# Designing a two-helix binder for the flagellar chaperone FlgN

The target is FlgN, a flagellar export chaperone from Actinomycetota, possibly one domain of the full protein. In bacteria, FlgN escorts hook-associated proteins to the flagellar export machinery.

Target sequence: MEPAEDLSHQLWTMRELLEQLVYKLDVQGLLLAAGRARWIPYVTAELEAIIEAIGEIEAARAQASARLARATRQPASASLAELIEHVEQPWASLLSQHRLHLLSLQAEIEEISRANSEMAKRSLMRSREIIASLGEQSVDVYDPRGMTTPLAVGSLRLDRTA

The site is mostly helical. Leucines and isoleucines such as Leu18, Ile51, Leu102, Leu124 and Ile131 give it a greasy character, broken up by charged residues (Glu48, Glu110, Arg99, Arg128) and by short loops at Gly35 to Ala37 and at Ser79. The binder is an 80-residue minibinder: two helices joined by an acidic loop.

Starting design: DDDEEELLEDLLYLLIVLMQIEIMSKLIRRFFRARNSLDDDDDDDDDDGDDLFEAFEELAELFKDEVERLVEELERRRRQ

In silico complex, binder last:
């Protein structure tokens, strides 16, 4: 396989993986927002599989990149942007298209990942409130903000209906 | 004990989310390693990747600290 063709194939496979990753990160965010502990481990396992697949395709991409760098007399560490400058059409255009799409997906993944970290932080804040509420029950049940621990067990039912 | 059961459920939830945070840290590390090969201009400016990785690492530490607090509270209640 020609080096540029090989690299194009690896980048295309990477695009498919990153599109799957975007989808799973969206699911992660929905599950965190809903507080659905039951399903979170399923998404976690799926993310772990994608992480392993990214590692495998990155190794193949790095080998294809190194072959192309040799064929174009560029350093083995040359970036994709640098390699494209030394590649003939139609490969220069195709690789450039892949590069732009991958950069766009990476920006999206960063945005979703940051949003998900904020959702996970809210789960931590909820845990801190639970502990504080239980300590408050041993001293005083009044909540100056109007967020009362409802009286007795019936309060759990009222929270669910509201 | 209803209080103990609620603490145990919260502990389980935190551990489940912590595991997911740990997976995200691995993902971010691999993600930025691959990104550096795509763009010349970003080779010198990798702080964006470091920020997100640090955010998940800090979050993992906060979750671990909260897990320890819950374990200590459960042990305290059992000594009473």
């Amino acid at each position: 396989m020609e080096p540029a063709e090989d690299l194009s194939h690896q980048l295309w496979t990477m695009r498919e993986l990153l599109e799957q990753l975007v989808y799973k990160l969206d699911v992660q965010g929905l599950l965190l927002a809903a507080g659905r502990a039951r399903w979170i481990p399923y998404v976690t396992a799926e993310l772990e599989a994608i992480i392993e697949a990214i590692g495998e395709i990155e190794a193949a991409r790095a080998q294809a990149s190194a072959r192309l760098a040799r064929a174009t007399r560029q350093p083995a560490s040359a970036s994709l942007a640098e390699l494209i400058e030394h590649v003939e059409q139609p490969w220069a255009s195709l690789l450039s298209q892949h590069r732009l799409h991958l950069l766009s997906l990476q920006a999206e993944i960063e945005e979703i990942s940051r949003a998900n970290s904020e959702m996970a932080k809210r789960s931590l804040m909820r845990s801190r409130e639970i502990i504080a509420s239980l300590g408050e029950q041993s001293v005083d049940v009044y909540d100056p903000r109007g967020m009362t621990t409802p009286l007795a067990v019936g309060s759990l039912r009222l929270d669910r209906t509201a | 004990d209803d209080d103990e059961e609620e603490l145990l459920e919260d502990l389980l939830y935190l551990l489940i989310v912590l595991m997911q945070i740990e997976i995200m840290s691995k993902l971010i590390r691999r993600f930025f390693r691959a990104r550096n090969s795509l763009d010349d201009d970003d080779d010198d400016d990798d702080d964006d990747g470091d920020d997100l990785f640090e955010a998940f690492e800090e979050l993992a530490e906060l979750f671990k600290d909260e897990v320890e607090r819950l374990v200590e509270e459960l042990e305290r209640r059992r000594r009473q």

Structures and outcomes here are computed, not measured: each reported effect rests on how a structure prediction model scores the interface. Each step edits the parent sequence, meaning the best design so far.

## 1. Asp10 to Thr, Ser37 to Thr, Asp48 to Arg

In the variant with Asp10 to Thr, Ser37 to Thr and Asp48 to Arg, the bond with the target is predicted to be stronger than in the parent sequence. On helix 1, Asp10 packs against the target's Ser127 and hydrogen-bonds to it; Thr10 gives up that bond but packs on both Ser127 and Ile131. At the end of the same helix, residue 37 keeps its backbone pairing with the target's Leu80. At the start of helix 2, Asp48 hardly meets the target, whereas Arg48 packs on Glu110 and forms a salt bridge with it. That pairing of opposite charges may help, though the three edits are not separated. All three carry forward.

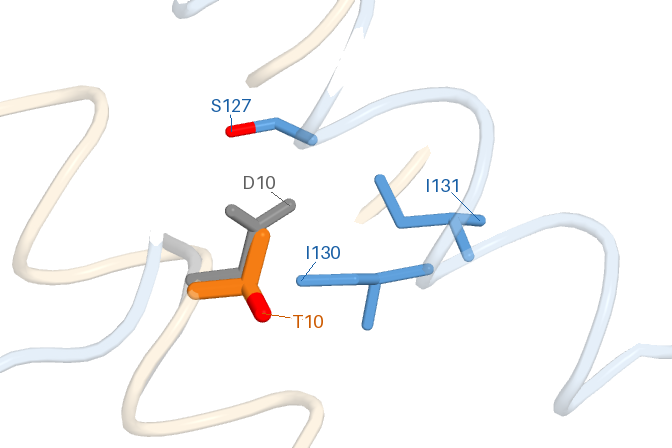
Asp10 to Thr in the binder, with the old side chain in gray, the new one in orange, and the target's Ser127, Ile130 and Ile131 in blue. In every panel, a dashed line is a polar contact in that particular model; the text goes by what most predictions agree on, which may be fewer bonds.

## 2. Asp3 to Val, Asp41 to Asn

Following Asp3 to Val and Asp41 to Asn, the complex with the target is predicted to be about equally stable. Asp3, near the start of helix 1, packs on the target's Leu134, and Val3 only grazes it. Residue 41, in the loop, has no steady contact with the target before or after. Elsewhere, the binder's Ala34 gains packing on Glu58 while Phe32 loses Ile109. Contact at position 3 probably counts for little. The parent sequence stays as it was.

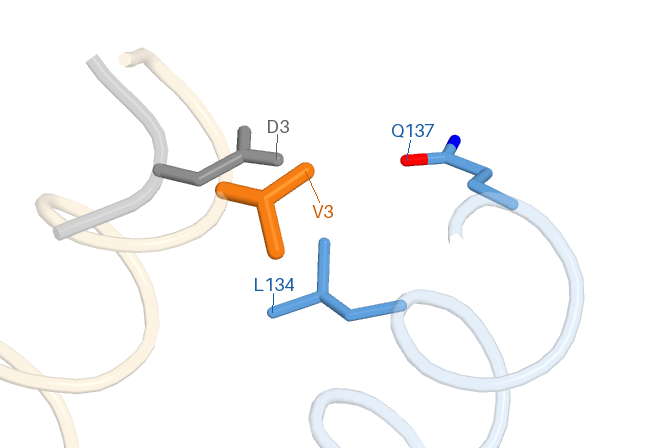
Asp3 to Val in the binder, beside the target's Leu134 and Gln137.

## 3. Phe31 to Ile, Leu70 to Arg

Binding after Phe31 to Ile and Leu70 to Arg is predicted to be far weaker. In the parent sequence, Phe31 on helix 1 packs on the target's Leu18, Gln106 and Ile109, and Leu70 on helix 2 packs on Ile131. The variant has no reliably predicted placement, so its new contacts cannot be read. A charged arginine is a likely mismatch for greasy Ile131, but the loss of the aromatic ring at position 31 could matter as much. Neither edit is kept.

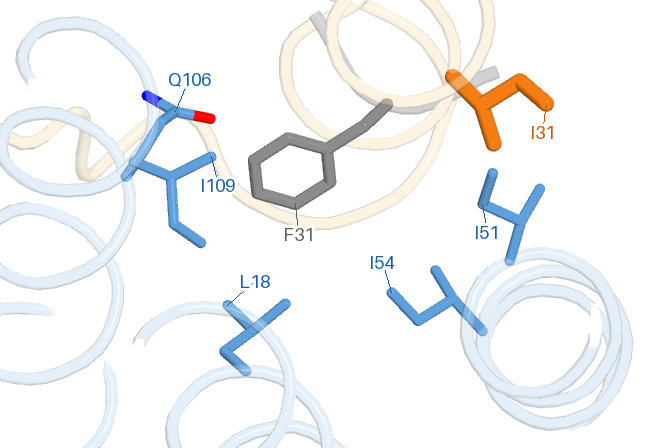
Phe31 to Ile in the binder, with the variant laid onto the earlier design's pose, near the target's Leu18, Ile51, Ile54, Gln106 and Ile109.

## 4. Lys26 to Asn, Leu38 to Pro, Leu52 to Arg

If Lys26 to Asn, Leu38 to Pro and Leu52 to Arg are made, binding to the target is likely to be much poorer. Lys26 on helix 1 forms a salt bridge with the target's Glu48 and packs on Ile51; Asn26 does neither. Leu38, where helix 1 ends, packs on Leu102 and Leu103 and makes a backbone hydrogen bond to Arg99, all of which Pro38 loses. On helix 2, Leu52 packs on Glu110, Ser113 and Arg114, while Arg52 keeps only Glu110, now with a salt bridge. The whole pose shifts, and Thr37 loses its backbone pairing with Leu80. Neutral asparagine cannot replace lysine's charge pairing, which may be part of the cost. The parent sequence is unchanged.

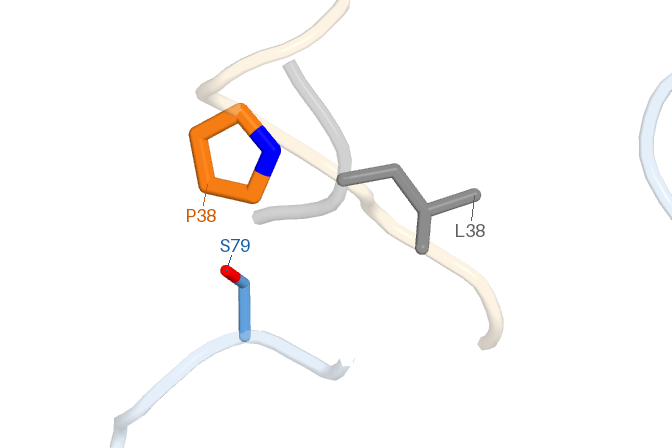
Leu38 to Pro in the binder, with the old binder laid onto the new pose, near the target's Ser79.

## 5. Leu38 to Phe, Arg48 to Gln, Phe56 to Ile

Of the two, the parent sequence and the variant with Leu38 to Phe, Arg48 to Gln and Phe56 to Ile, the better binder of the target is predicted to be the parent sequence. Phe38 keeps Leu38's contacts with the target's Arg99, Leu102 and Leu103 and adds Met14 and Arg61. Gln48 loses the packing and salt bridge with Glu110, leaving a backbone hydrogen bond to Arg114. On helix 2, Phe56 packs on Ser113 and Ser117, but Ile56 just brushes Ser117. The binder's Tyr13 and Gln20 also lose hydrogen bonds to Ser123 and Gln28. The missing charge at position 48 plausibly contributes, though the edits came together. None is carried forward.

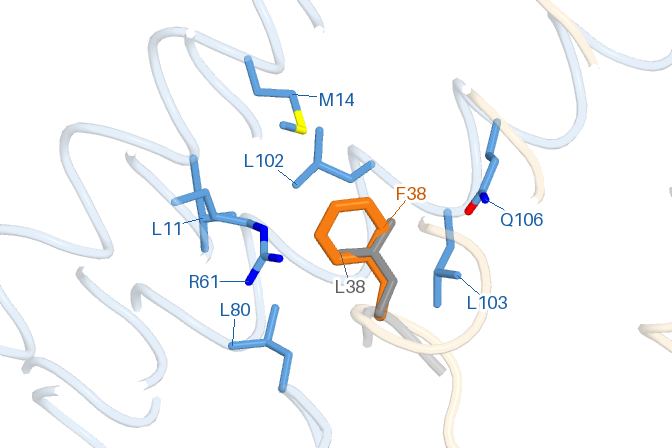
Leu38 to Phe in the binder, with the target's Leu11, Met14, Arg61, Leu80, Leu102, Leu103 and Gln106.

## 6. Ile16 to Gly, Gly49 to Phe

In the variant with Ile16 to Gly and Gly49 to Phe, the bond with the target is predicted to be stronger than in the parent sequence. Ile16 on helix 1 packs on the target's Ile40 and Pro41, and Gly16 has only faint contact with Ile40 and Thr44. Residue 49 on helix 2 has no steady target contact either way. Meanwhile, the binder's Tyr13 gains a side-chain hydrogen bond to the backbone of Leu32 and packs on Arg36 and Ile40. The smaller glycine may give Tyr13 more room, but the contacts do not show what Phe49 contributes. Both edits join the parent sequence.

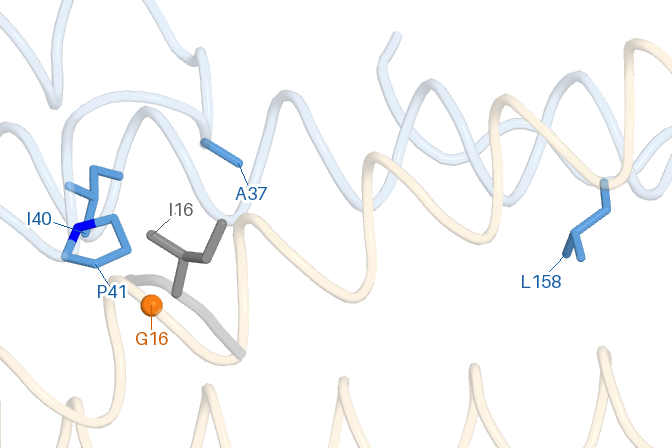
Ile16 to Gly in the binder, with the target's Ala37, Ile40, Pro41 and Leu158.

## 7. Tyr13 to Phe, Val17 to Met

Following Tyr13 to Phe and Val17 to Met, the complex with the target is predicted to be less stable. Tyr13 hydrogen-bonds to the target's Ser123 and to the backbone of Leu32, and packs around Gly35, Arg36, Ala37 and Ile40. Phe13 has no hydroxyl, so both bonds go, along with the packing on Gly35 and Arg36. One turn along, Val17 packs on Leu32, and Met17 adds Ile40 and Ala120. The binder's Gln20 also loses hydrogen bonds to Thr44 and the backbone of Ile40. Whether the missing hydroxyl accounts for the weaker prediction is open. Tyr13 and Val17 remain.

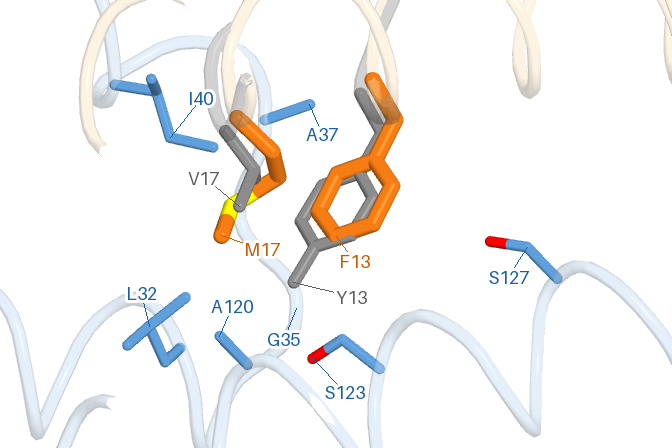
Tyr13 to Phe and Val17 to Met in the binder, with the target's Leu32, Gly35, Ala37, Ile40, Ala120, Ser123 and Ser127.

## 8. Phe63 to Pro, Leu70 to Val

Binding after Phe63 to Pro and Leu70 to Val is predicted to be far weaker. Both positions lie on helix 2, where Phe63 packs on the target's Ala120 and Leu124, and Leu70 on Ile131. No dependable pose emerges for the variant, so the replacements' contacts are unknown. Proline tends to disrupt helices, which makes it the likelier culprit, but valine's share is not isolated. The parent sequence stands.

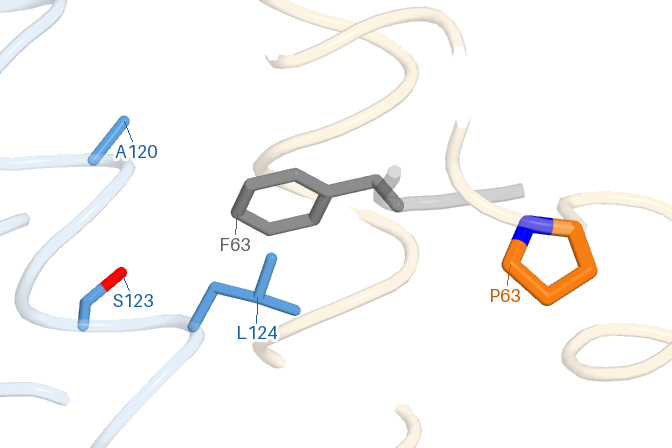
Phe63 to Pro in the binder, with the variant laid onto the earlier design's pose, near the target's Ala120, Ser123 and Leu124.

## 9. Glu6 to Val, Leu7 to Phe

If Glu6 to Val and Leu7 to Phe are made, binding to the target is likely to be comparable. Glu6, early in helix 1, packs on the target's Ile130 and Leu134; Val6 keeps only Leu134. Next to it, Leu7 and Phe7 both pack on Ile131 and Leu134. On helix 2, the binder's Arg77 loses a hydrogen bond to the backbone of Leu134, and Glu66 its packing on Ile131. Greasy side chains suit this greasy patch, which may be why the swap is tolerated. The edits are not adopted.

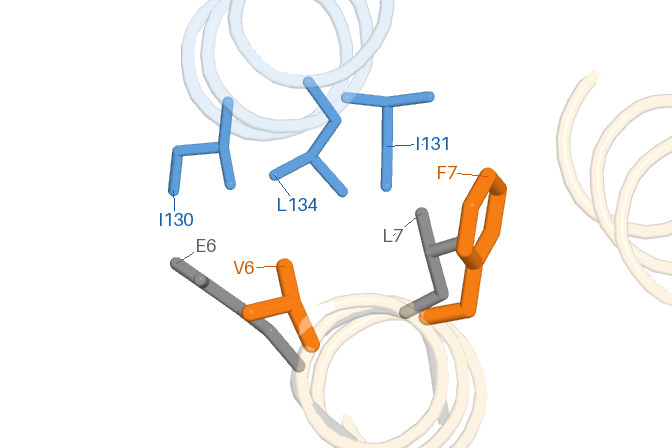
Glu6 to Val and Leu7 to Phe in the binder, with the target's Ile130, Ile131 and Leu134.

## 10. Gln20 to Leu, Asp40 to Asn

Of the two, the parent sequence and the variant with Gln20 to Leu and Asp40 to Asn, the better binder of the target is predicted to be neither. Gln20, midway along helix 1, hydrogen-bonds to the target's Gln28, Thr44 and the backbone of Ile40. Leu20 trades those bonds for packing on Gln28 and Ile40. In the loop, Asp40 hydrogen-bonds to Ser79 but lies close to Glu82, of like charge; Asn40 touches neither steadily. Losing a bond and a repulsion together may roughly balance. The parent sequence does not change.

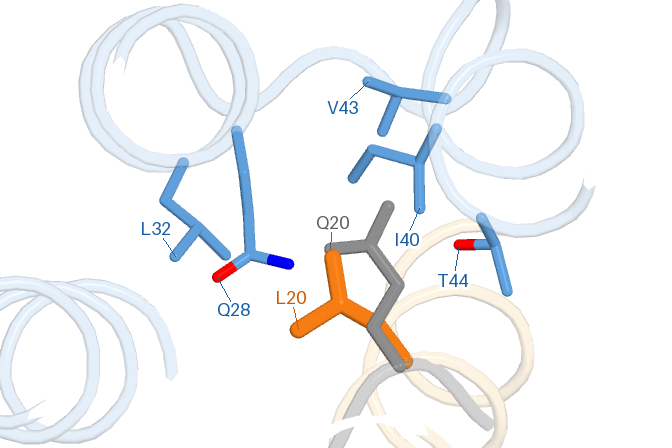
Gln20 to Leu in the binder, with the target's Gln28, Leu32, Ile40, Val43 and Thr44.

## 11. Phe56 to Tyr, Leu62 to Gly

In the variant with Phe56 to Tyr and Leu62 to Gly, the bond with the target is predicted to be about as strong as in the parent sequence. Tyr56 packs on the target's Ser113 and Ser117 just as Phe56 does, and adds side-chain hydrogen bonds to their backbone. Further along helix 2, Leu62 packs on Leu124, which Gly62 scarcely reaches. The gain at one position may offset the loss at the other. Phe56 and Leu62 stay.

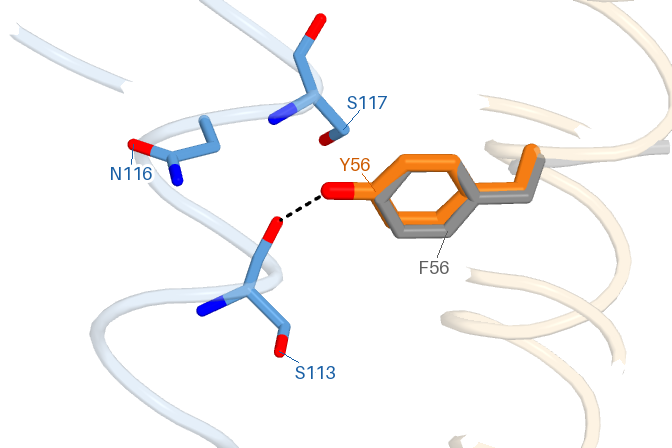
Phe56 to Tyr in the binder, with the target's Ser113, Asn116 and Ser117.

## 12. Ile23 to Ala, Asp39 to Gly

Following Ile23 to Ala and Asp39 to Gly, the complex with the target is predicted to be about equally stable. Ile23 on helix 1 packs on the target's Glu48, and the shorter Ala23 makes only marginal contact there. Asp39, at the start of the loop, has a salt bridge with Arg99; Gly39 replaces it with a backbone hydrogen bond to the same residue. The binder's Arg30 also gains a hydrogen bond to the backbone of Ile51. These new bonds may compensate for what is lost. The parent sequence is kept.

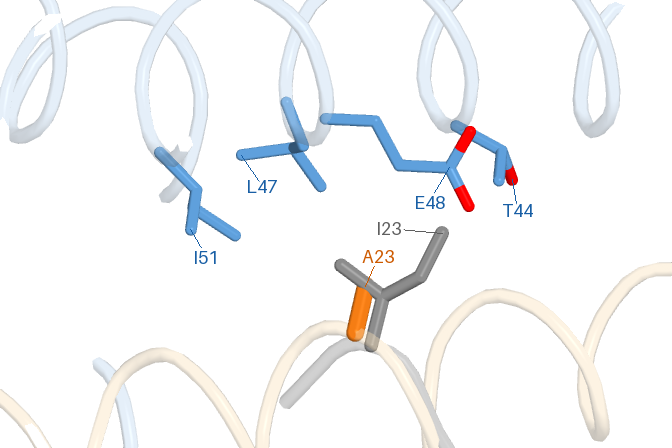
Ile23 to Ala in the binder, with the target's Thr44, Leu47, Glu48 and Ile51.

## 13. Asp39 to Ser, Leu52 to Gly, Phe56 to Ala

Binding after Asp39 to Ser, Leu52 to Gly and Phe56 to Ala is predicted to be far weaker. In the parent sequence, Asp39 pairs with the target's Arg99, Leu52 packs on Glu110, Ser113 and Arg114, and Phe56 packs on Ser113 and Ser117. The variant's position on the target is too uncertain to interpret. Helix 2 loses two large greasy side chains at once, a likely cause, though the edits are not separated. All three are dropped.

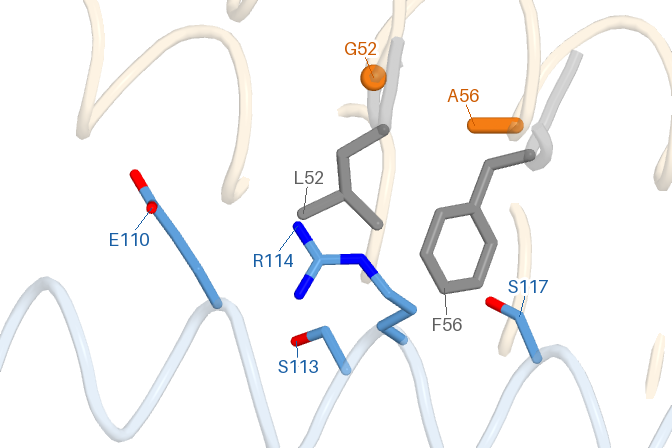
Leu52 to Gly and Phe56 to Ala in the binder, with the target's Glu110, Ser113, Arg114 and Ser117.

## 14. Tyr13 to Asn, Ile23 to Ala, Phe56 to Tyr

If Tyr13 to Asn, Ile23 to Ala and Phe56 to Tyr are made, binding to the target is likely to be comparable. Asn13 keeps only the packing on the target's Ala37, losing both of Tyr13's hydrogen bonds. Ala23 still packs on Glu48, and Tyr56 again bonds to the backbone of Ser113 and Ser117. The binder's Gln20 loses its bonds to Thr44 and the backbone of Ile40. Since Asn13 sheds the same bonds as Phe13 without a predicted penalty, those bonds alone may not explain the earlier loss; Tyr56 could also be compensating. The parent sequence remains.

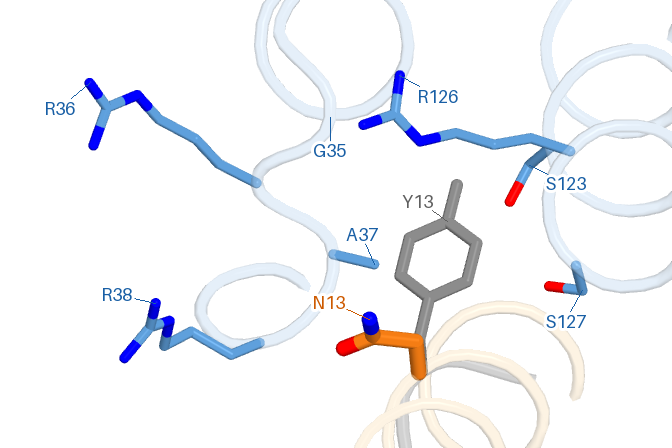
Tyr13 to Asn in the binder, with the target's Gly35, Arg36, Ala37, Arg38, Ser123, Arg126 and Ser127.

## 15. Asp3 to Ala, Arg30 to Val, Phe56 to Tyr

Of the two, the parent sequence and the variant with Asp3 to Ala, Arg30 to Val and Phe56 to Tyr, the better binder of the target is predicted to be neither. Ala3 makes only slight contact with the target's Leu134. Arg30 on helix 1 packs on Ile51 and Gly55, while Val30 packs on Ile54 instead, a reasonable match of greasy surfaces. Tyr56 makes the same backbone hydrogen bonds to Ser113 and Ser117 as before. No edit is taken up.

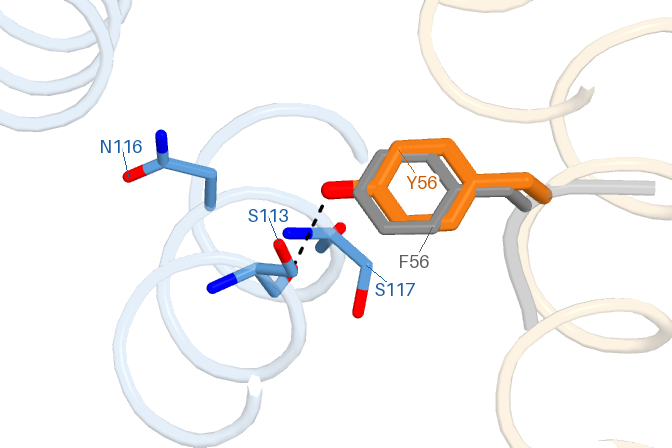
Phe56 to Tyr in the binder, with the target's Ser113, Asn116 and Ser117.

## 16. Gln20 to Ala, Phe49 to Ile

In the variant with Gln20 to Ala and Phe49 to Ile, the bond with the target is predicted to be about as strong as in the parent sequence. Ala20 is too short to keep Gln20's hydrogen bonds and has only weak contact with the target's Gln28, Ile40 and Thr44. Ile49 now packs on Glu110, but the neighboring Arg48 loses its own packing there and sits near Arg114, of like charge. The binder's Lys26 gains a salt bridge with Glu52. These changes may cancel out. The parent sequence is retained.

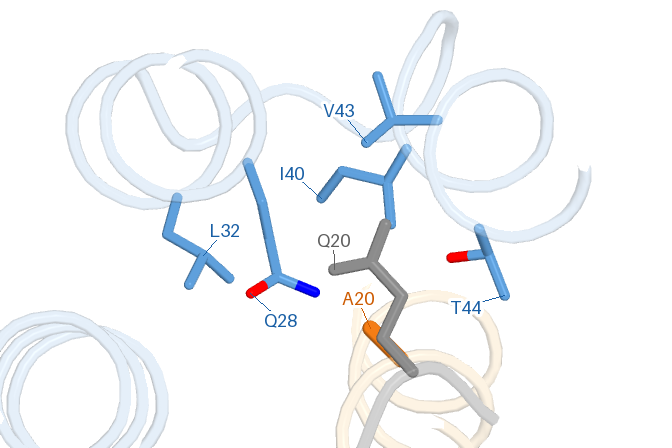
Gln20 to Ala in the binder, with the target's Gln28, Leu32, Ile40, Val43 and Thr44.

## The best design

The overall best is the variant from step 6, carrying Thr10, Gly16, Thr37, Arg48 and Phe49. It is predicted to bind better than the starting design.

Final design: DDDEEELLETLLYLLGVLMQIEIMSKLIRRFFRARNTLDDDDDDDDDRFDDLFEAFEELAELFKDEVERLVEELERRRRQ

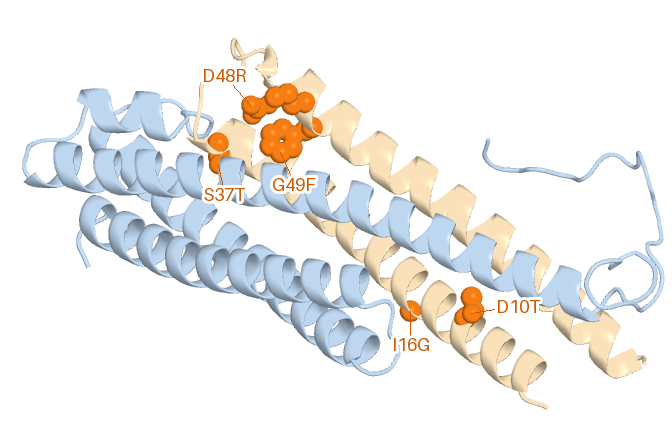
The whole final complex, with the target in pale blue, the binder in pale orange, and the side chains that differ from the start as orange spheres.

## What this target wants from a binder

The predictions favor a greasy spine along both helices. On helix 1, Phe31 fills the space by the target's Leu18, Gln106 and Ile109, and Leu38 covers Leu102 and Leu103. On helix 2, Leu52, Phe56, Phe63 and Leu70 run from Ser113 to Ile131. The large predicted losses all involve edits in this set, though always in combination, so no single residue is proven essential. Position 56 appears to want an aromatic ring: tyrosine holds level in three combinations, while isoleucine and alanine appear only in weaker ones.

Charge should complement the target. Arginine at position 48 suits Glu110, and lysine at 26 suits Glu48; the variants that lose these pairings wholesale are predicted to be weaker, again alongside other edits. Positions 3, 6, 7, 20, 23, 30, 39, 40 and 62 look more forgiving, since the changes tried there leave the prediction about level in at least one combination. Position 13 is unsettled: phenylalanine appears in a weaker variant, asparagine in a level one.

What the predictions advise against is proline at positions 38 and 63, arginine at 52 or 70, and trimming several large greasy side chains from helix 2 at once.